The target is a DUF2188 domain-containing protein from Archangium.

Target sequence: MSLAIRKESELREVEEATGRRWVIVAADGKGWYVRLEGRRGLDRFPNVTQAIHRGRRLAHQHKPSGLVVRYTDGEEEESCYEPAVSP

Starting antibody Fv, numbered sequentially along each chain: VH: EVQLVQSGAEVKKPGSSVKVSCKASGGSFSYYLFSWVRQAPGQGLEWMGGIIFGLGETNYAQKFQGRVTITADESTSTAYMELSSLRSEDTAVYYCARFNVGSDNDNDNVVSWGQGTLVTVSS VL: NFMLTQPHSVSESPGKTVTISCTRSSGSIGRYFLYWYQQRPGSAPTTVIYRDKKRPSGVPDRFSGSIDSSSNSASLTISGLKTEDEADYYCQSLLSIKPRWVFGGGTKLTVL

In silico complex, binder last:
């Protein structure tokens, strides 16, 4: 599933339609931040690697979920995390 | 300082499987990325895959997808790599390597390497 | 997907300075931290540079790392070369939301 180049408000609309929680990793003037939709506040990190790792943790905790990373050059990556499926 | 100790050398026949262990000692238990890297004689370093402790998420290099299984026992701080359907070209030294991306401590961001495990596949 | 390209070999005399390049084929080299590893014959790799330019404890300050965004490359510079610096050197990058490791092909440093 691709949600590349989506605003945060668009991700919330997708969550309402699909039941998927979204975690956003991006940078601002204060460094890198991690945000879970529906939760107040931000977690902040000095580098993207730590932010992605924190975002991955949040996504795993809130499956079905997605993680989107917006890099400073405008590129985005995303991954979806599904609940475990019994064979 | 984190020490990574790997299991001993193995000699295997083609078609069999090998499971190499990597035990971390020292450092705090947290969200570490463990990677498995191999080096065939005279060749460079080749990433095989990895696992994130605490999350269980695995990622494999496409070349090894379907033949490699990476697992972890977090209670013993040990990662495992199992490679199946062995061939003679799988003869290599297998390394584990680790770092903690969740820490602000610079020393935890240094990649630590195990001593290597020689796996020889011969008839 | 991307590649990290290193020269196959470099050589230089003791006391001199050598620079080993690591060029990324696509995507910005500055996006993720870049690492440098030294591997002496018969030994496991060891980290000589982490997070682009930082030295682990015990690594001499004659080892330095840098990033050049304009050429999309990283460099390992070793000044005051010693015969013990003769080794293979690998650059490595962590990439993407699904973490994969990408190694350069390695550079054999000969100290003549």

All structures and outcomes here are computed predictions, and none has been tested in the laboratory.

## Variant 1

What does VH Y31W, a larger aromatic residue in CDR-H1, do to the starting design?

It scores below the start, which remains the baseline. VH Tyr31 lies against His53 and Arg57 on the target's helix. With tryptophan, the complex cannot be placed reliably, perhaps because the bigger ring fits poorly there.

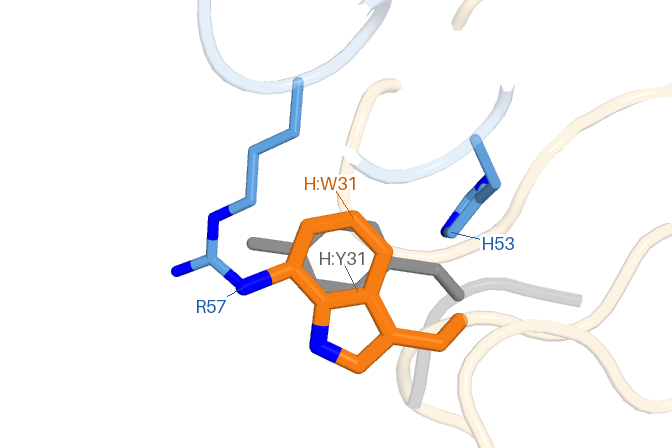
VH Y31W beside target His53 and Arg57, with the old side chain gray, the new one orange and target residues blue. Each close-up shows one of several predicted models, with close polar atoms joined by dashes; the text counts only contacts that most of the models share.

## Variant 2

How does VL P99Q in CDR-L3 fare?

It is predicted to impair binding severely. VL Pro99 rests against target Arg56, and the glutamine variant has no dependable pose. Proline restricts the backbone, so it may also hold this loop in shape.

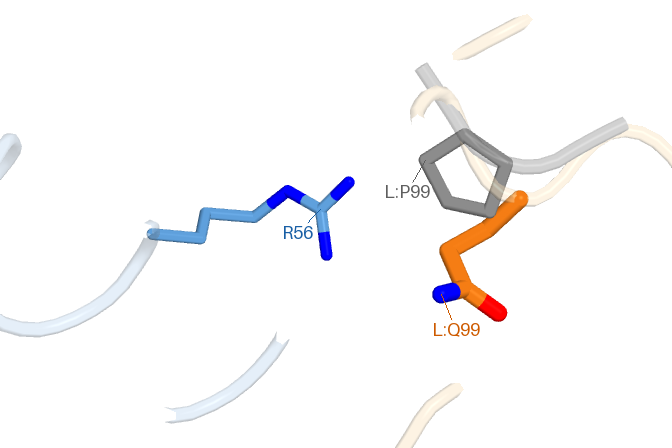
VL P99Q next to target Arg56.

## Variant 3

What happens when VH I52Q + VL I97D makes two hydrophobic positions polar?

The pair scores far below the baseline. VH Ile52 in CDR-H2 touches target Arg56. VL Ile97 in CDR-L3 lies across target strand residues Leu67, Val69, Glu77, Glu78 and Ser79, while its backbone hydrogen-bonds to target Arg56 and Glu77. The variant's placement is uncertain. Aspartate seems ill suited to a greasy patch bordered by acids, but either edit could be responsible.

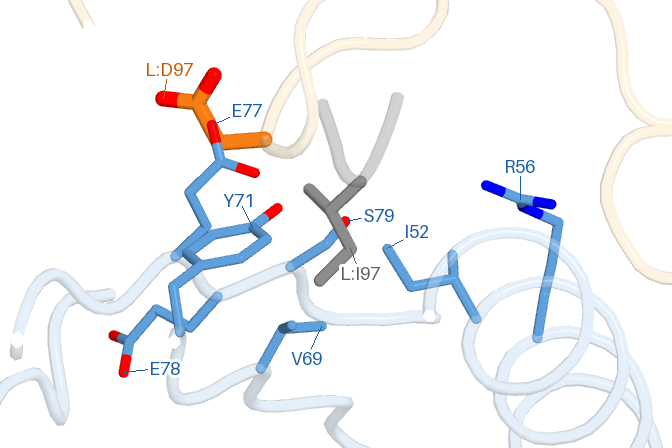
VL I97D laid onto the baseline pose, near target Arg56, Val69, Glu77 and Glu78.

## Variant 4

What is the effect of an acid in CDR-H1, VH Y31D?

It is predicted to improve binding and becomes the baseline. Where tyrosine only leaned on target His53 and Arg57, aspartate still touches His53, hydrogen-bonds to it and forms a salt bridge with Arg57. Matching this basic patch probably explains the gain.

Elsewhere, VL Ser28 and Arg31 gain packing against target Asp73 and Glu75, respectively. VL Tyr32 loses its hydrogen bond to target Tyr71, and VL Pro99 loses contact with target Arg56.

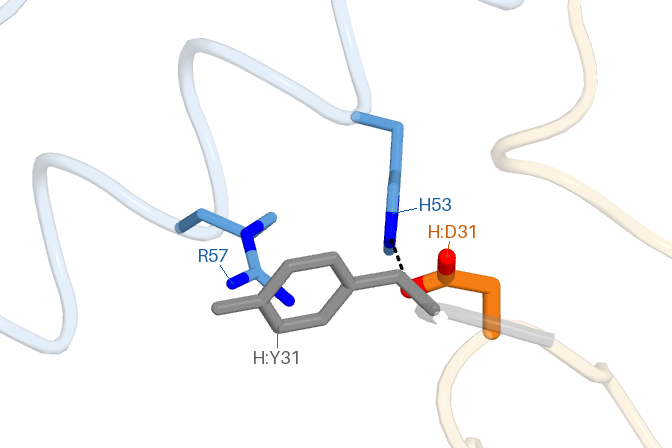
VH Y31D with target His53 and Arg57.

## Variant 5

Does adding a side chain to CDR-H3 with VH G102T help or hurt?

It is expected to hurt. Glycine grazes target His53, and threonine instead grazes target Gln50. VL Tyr32 regains its bond to target Tyr71, while VL Ser28 parts from target Asp73. These small shifts do not clearly explain the drop.

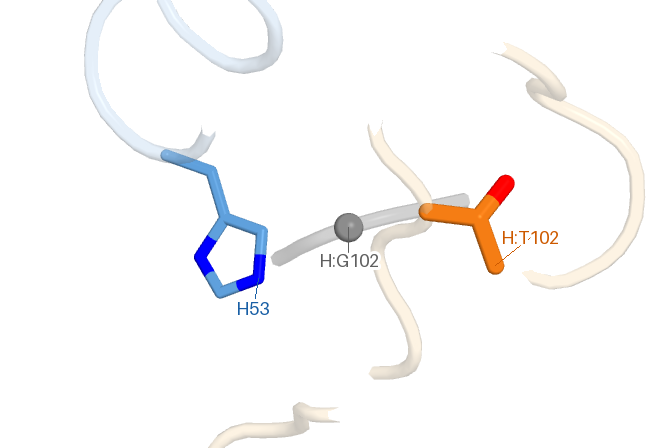
VH G102T near target His53.

## Variant 6

What comes of lengthening a CDR-H3 side chain with VH V101L?

The variant scores above the baseline and replaces it. Both residues sit against target His53, but with leucine the neighboring VH Gly102 backbone gains a hydrogen bond to target Gln50. The longer side chain may seat the loop better on the helix.

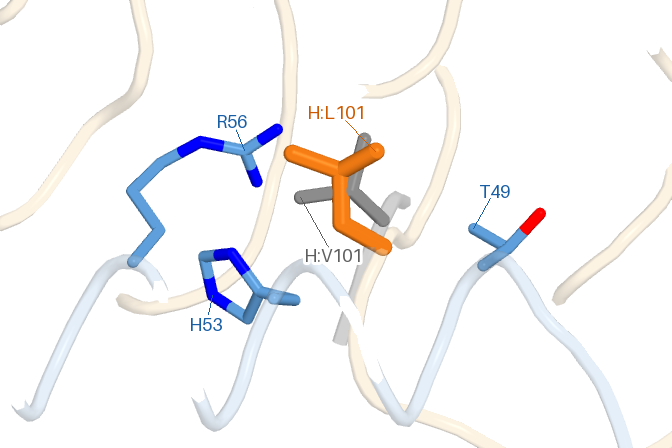
VH V101L among target Thr49, His53 and Arg56.

## Variant 7

How does an uncharged polar residue do in CDR-L3, as VL I97N?

It is predicted to be strongly deleterious. Asparagine keeps the backbone bond to target Arg56 and the contact with Glu77, but loses target Leu67, Val69, Glu78 and Ser79. VH Leu55 gains a contact with target Arg57, evidently too little to compensate. Hydrophobic coverage of the strands appears important.

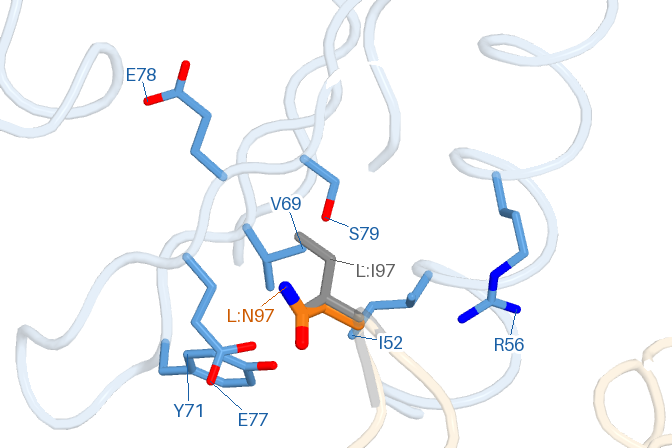
VL I97N facing target Arg56, Val69, Glu77, Glu78 and Ser79.

## Variant 8

What follows from two conservative edits, VH L55I + VH L101V?

Together they score far below the baseline. VH residue 55 in CDR-H2 still meets target Arg56 and His60, and VH residue 101 still meets target His53. However, VL Ser28 loses target Asp73, and VL Phe33 loses target Val48. Undoing V101L probably contributes, but the local contacts do not explain so large a fall.

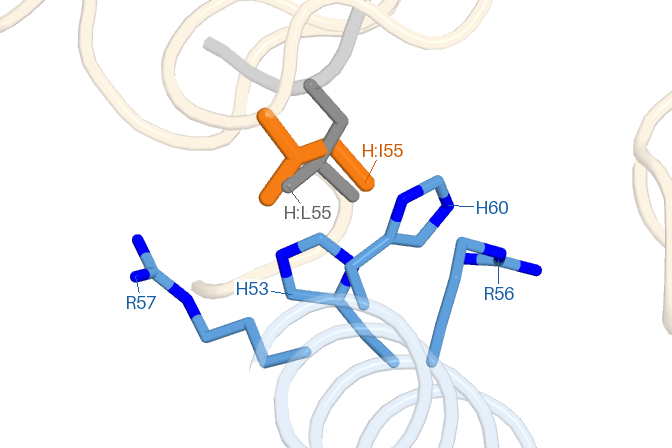
VH L55I beside target His53, Arg56, Arg57 and His60.

## Variant 9

Where does VH L101K + VL F33S rank?

It scores far below the baseline and yields no trustworthy pose. VH Leu101 covers target His53, while VL Phe33 in CDR-L1 covers target Asn47 and Val48. Lysine brings positive charge toward a basic helix, and serine removes an aromatic surface. Either could be costly.

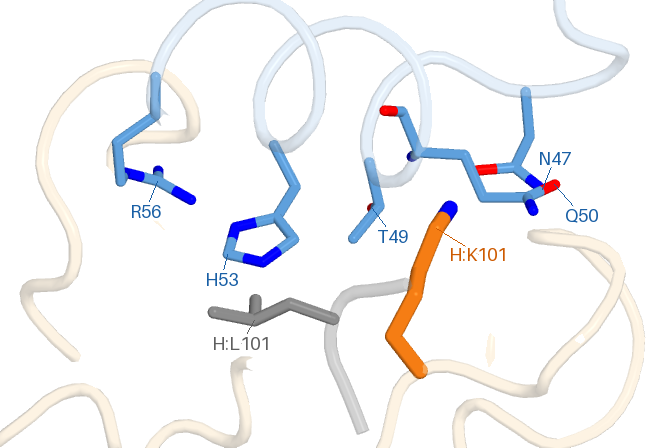
VH L101K laid onto the baseline pose, near target Thr49, Gln50, His53 and Arg56.

## Variant 10

What does removing a CDR-L1 charge with VL R31L do?

It is expected to hurt badly. Arginine lies along target Tyr71 and Glu75 and forms a salt bridge with Asp73. Leucine touches Tyr71 and Asp73 but cannot pair with the charge, a likely cause of the loss. VL Tyr32 also loses its hydrogen bond to target Glu77, and VL Phe33 its contact with target Val48.

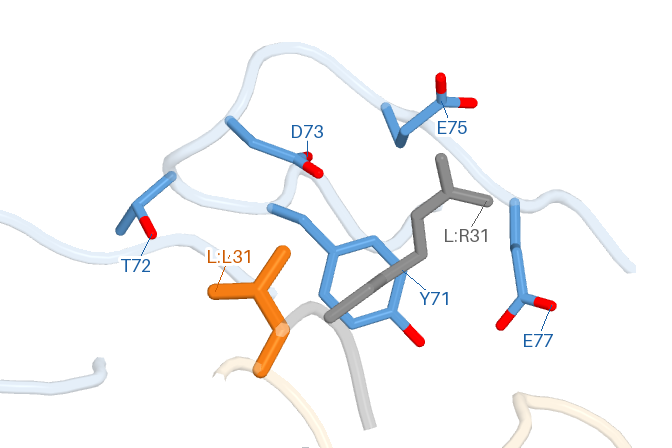
VL R31L with target Tyr71, Asp73, Glu75 and Glu77.

## Variant 11

Does trimming CDR-H2 by one carbon with VH I52V matter?

The edit is predicted to be neutral, and the baseline keeps isoleucine. Isoleucine rests on target Arg56, whereas valine only brushes target His53. That particular contact with Arg56 seems to contribute little.

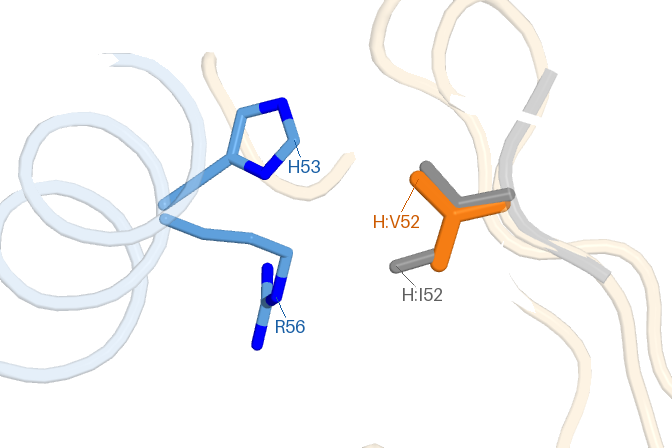
VH I52V near target His53 and Arg56.

## Variant 12

How does VL R51K + VL I97D compare with the baseline?

It is predicted to impair binding greatly. VL Arg51 in CDR-L2 hardly reaches target Asn47, whereas VL Ile97 covers the target's strands. No reliable arrangement emerges for the variant. Given the I97N result, aspartate is the likelier cause, although it is not tested alone.

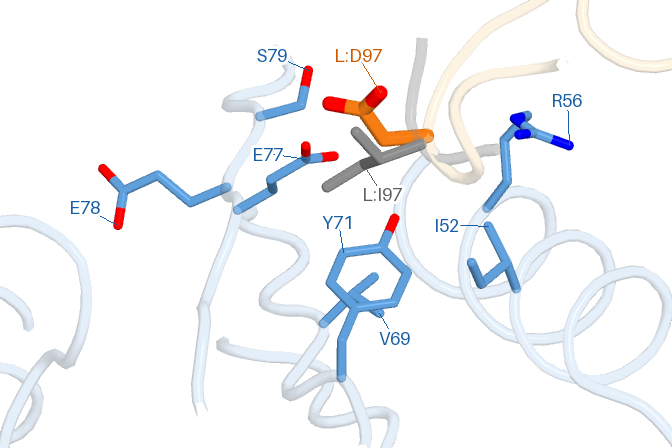
VL I97D laid onto the baseline pose, beside target Val69, Glu77, Glu78 and Ser79.

## Variant 13

What happens when VH G102K + VL S96M enlarges a residue in each CDR3?

The pair is predicted to be beneficial and is carried forward as the baseline. VL Met96 keeps serine's contact with target Ile52 and backbone bond to Arg56, and also reaches target Thr49. Its neighbor VL Ile97 loses its own backbone bond to Arg56. VH Lys102 retains the backbone bond to target Gln50 but sits near the like charge of target Arg57. Methionine's added packing may outweigh these costs, though neither edit can be credited separately.

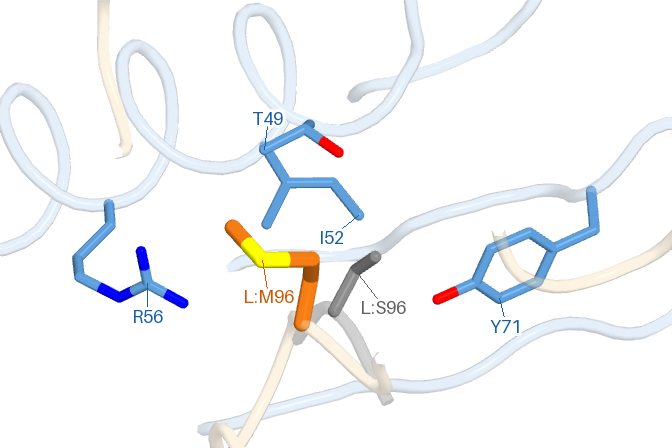
VL S96M among target Thr49, Ile52, Arg56 and Tyr71.

## Variant 14

What is the result of replacing two CDR-L1 aromatics with VL Y32R + VL F33T?

The variant scores below the baseline. VL Tyr32 touches target Tyr71 and hydrogen-bonds to Glu77, and VL Phe33 spans target Asn47, Val48 and Thr49. Neither replacement makes a lasting contact. VL Ser28 gains a hydrogen bond to target Asp73 and VL Arg31 a salt bridge to target Glu75, but these apparently do not make up for the rings.

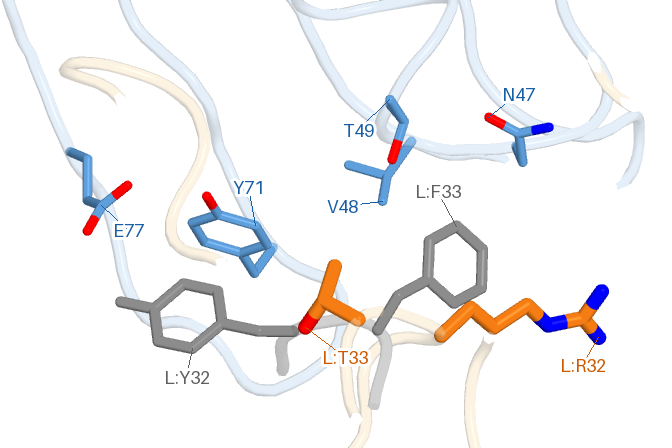
VL Y32R + VL F33T with target Asn47, Val48, Thr49, Tyr71 and Glu77.

## Variant 15

Which way does VH D31R + VL S28N move the design?

It is expected to hurt greatly, and the pose becomes uncertain. In the baseline, VH Asp31 bonds to target His53 and Arg57, and VL Ser28 in CDR-L1 touches target Asp73. Arginine would plausibly turn a salt bridge into repulsion, though the VL edit may contribute too.

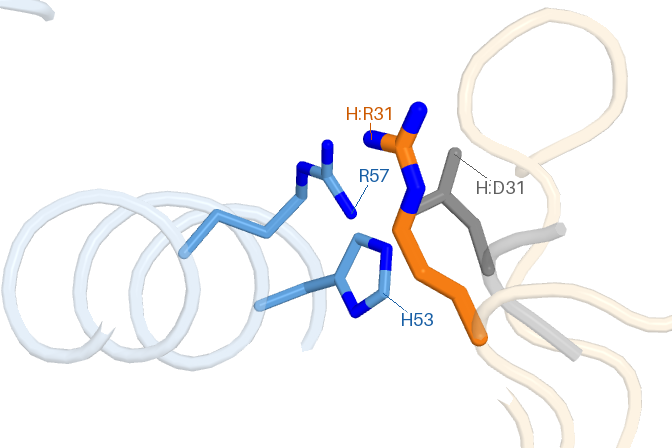
VH D31R beside target His53 and Arg57.

## Variant 16

What about removing a CDR-L3 side chain with VL R100G?

This is predicted to be deleterious. Neither residue makes steady contact with the target, so contacts do not explain the result. Glycine might loosen the loop that carries VL Met96 and Ile97.

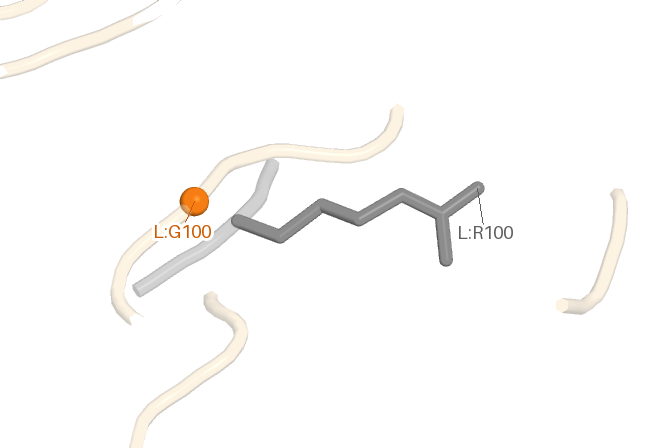
VL R100G, with no target residue close enough to draw.

## Variant 17

How does a charge reversal in CDR-H2, VH E57R, turn out?

It scores far below the baseline. VH Glu57 forms a salt bridge with target Arg56, hydrogen-bonds to target His60 and touches target Tyr81. With arginine there is no convincing pose, probably because a positive charge now faces Arg56.

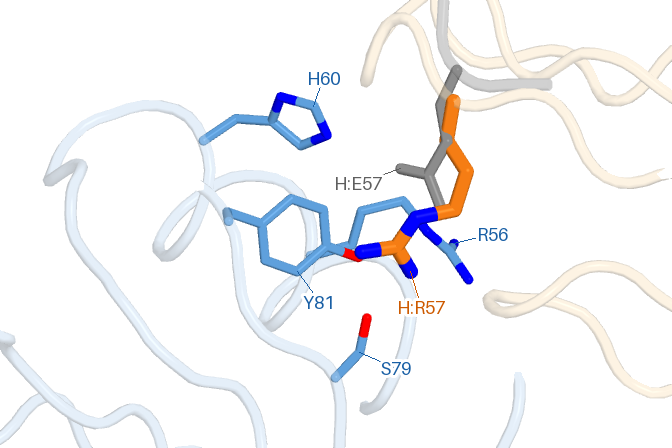
VH E57R laid onto the baseline pose, near target Arg56, His60, Ser79 and Tyr81.

## Variant 18

What does removing two acids with VH D31G + VH D104L do?

It is predicted to impair binding sharply, leaving the pose unresolved. Glycine cannot make the side-chain bonds of VH Asp31 to target His53 and Arg57. VH Asp104 in CDR-H3 only skims target Asn47 and Gln50, so D31G seems the likelier cause, although the two edits are not separated.

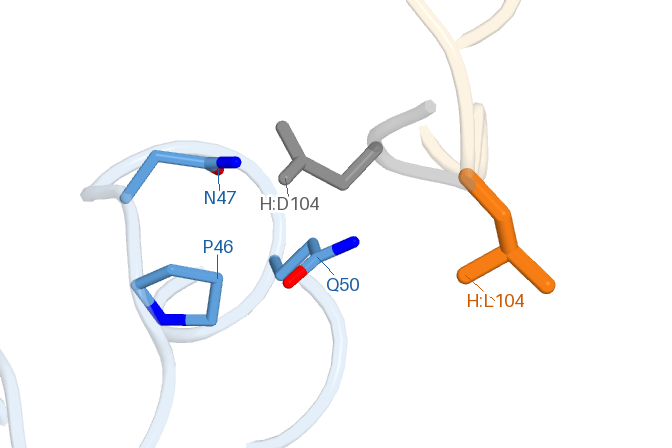
VH D104L near target Pro46, Asn47 and Gln50.

## The best design and what the target favors

Variant 13 is the best overall and scores far above the start. It carries VH Y31D + VH V101L + VH G102K + VL S96M, and its interface is predicted with confidence.

Final sequences: VH: EVQLVQSGAEVKKPGSSVKVSCKASGGSFSDYLFSWVRQAPGQGLEWMGGIIFGLGETNYAQKFQGRVTITADESTSTAYMELSSLRSEDTAVYYCARFNLKSDNDNDNVVSWGQGTLVTVSS VL: NFMLTQPHSVSESPGKTVTISCTRSSGSIGRYFLYWYQQRPGSAPTTVIYRDKKRPSGVPDRFSGSIDSSSNSASLTISGLKTEDEADYYCQSLLMIKPRWVFGGGTKLTVL

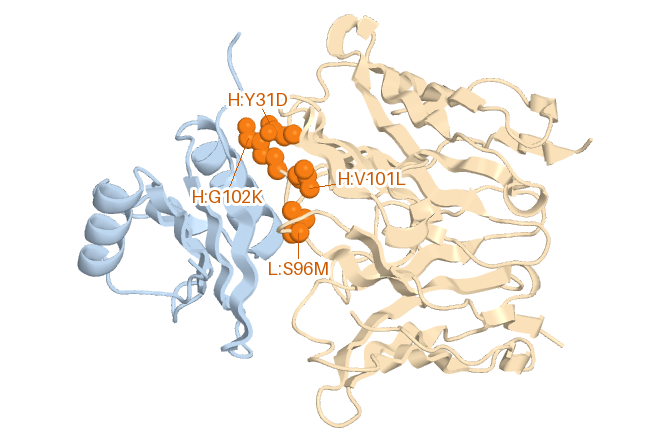
The whole final complex, with the target pale blue, the binder pale orange and side chains that differ from the start as orange spheres.

The predictions favor matching charges on two patches of the target. Its basic helix face (His53, Arg56, Arg57 and His60) suits the acids VH Asp31 and Glu57. Its acidic Asp73 and Glu75 suit VL Arg31.

They also favor hydrophobic coverage, most clearly VL Ile97 over target Leu67 and Val69, and leucine rather than valine at VH 101 against target His53. Support for VH Leu55, VL Met96, VH Lys102 and the aromatics VL Tyr32 and Phe33 comes only from paired edits. VH 52 accepts either isoleucine or valine.

The predictions disfavor positive charge at VH 57 and probably VH 31, tryptophan at VH 31, polar residues at VL 97 and loss of the charge at VL 31. They also favor keeping VL Pro99 and Arg100, which may support CDR-L3 despite making no steady target contact in the final design.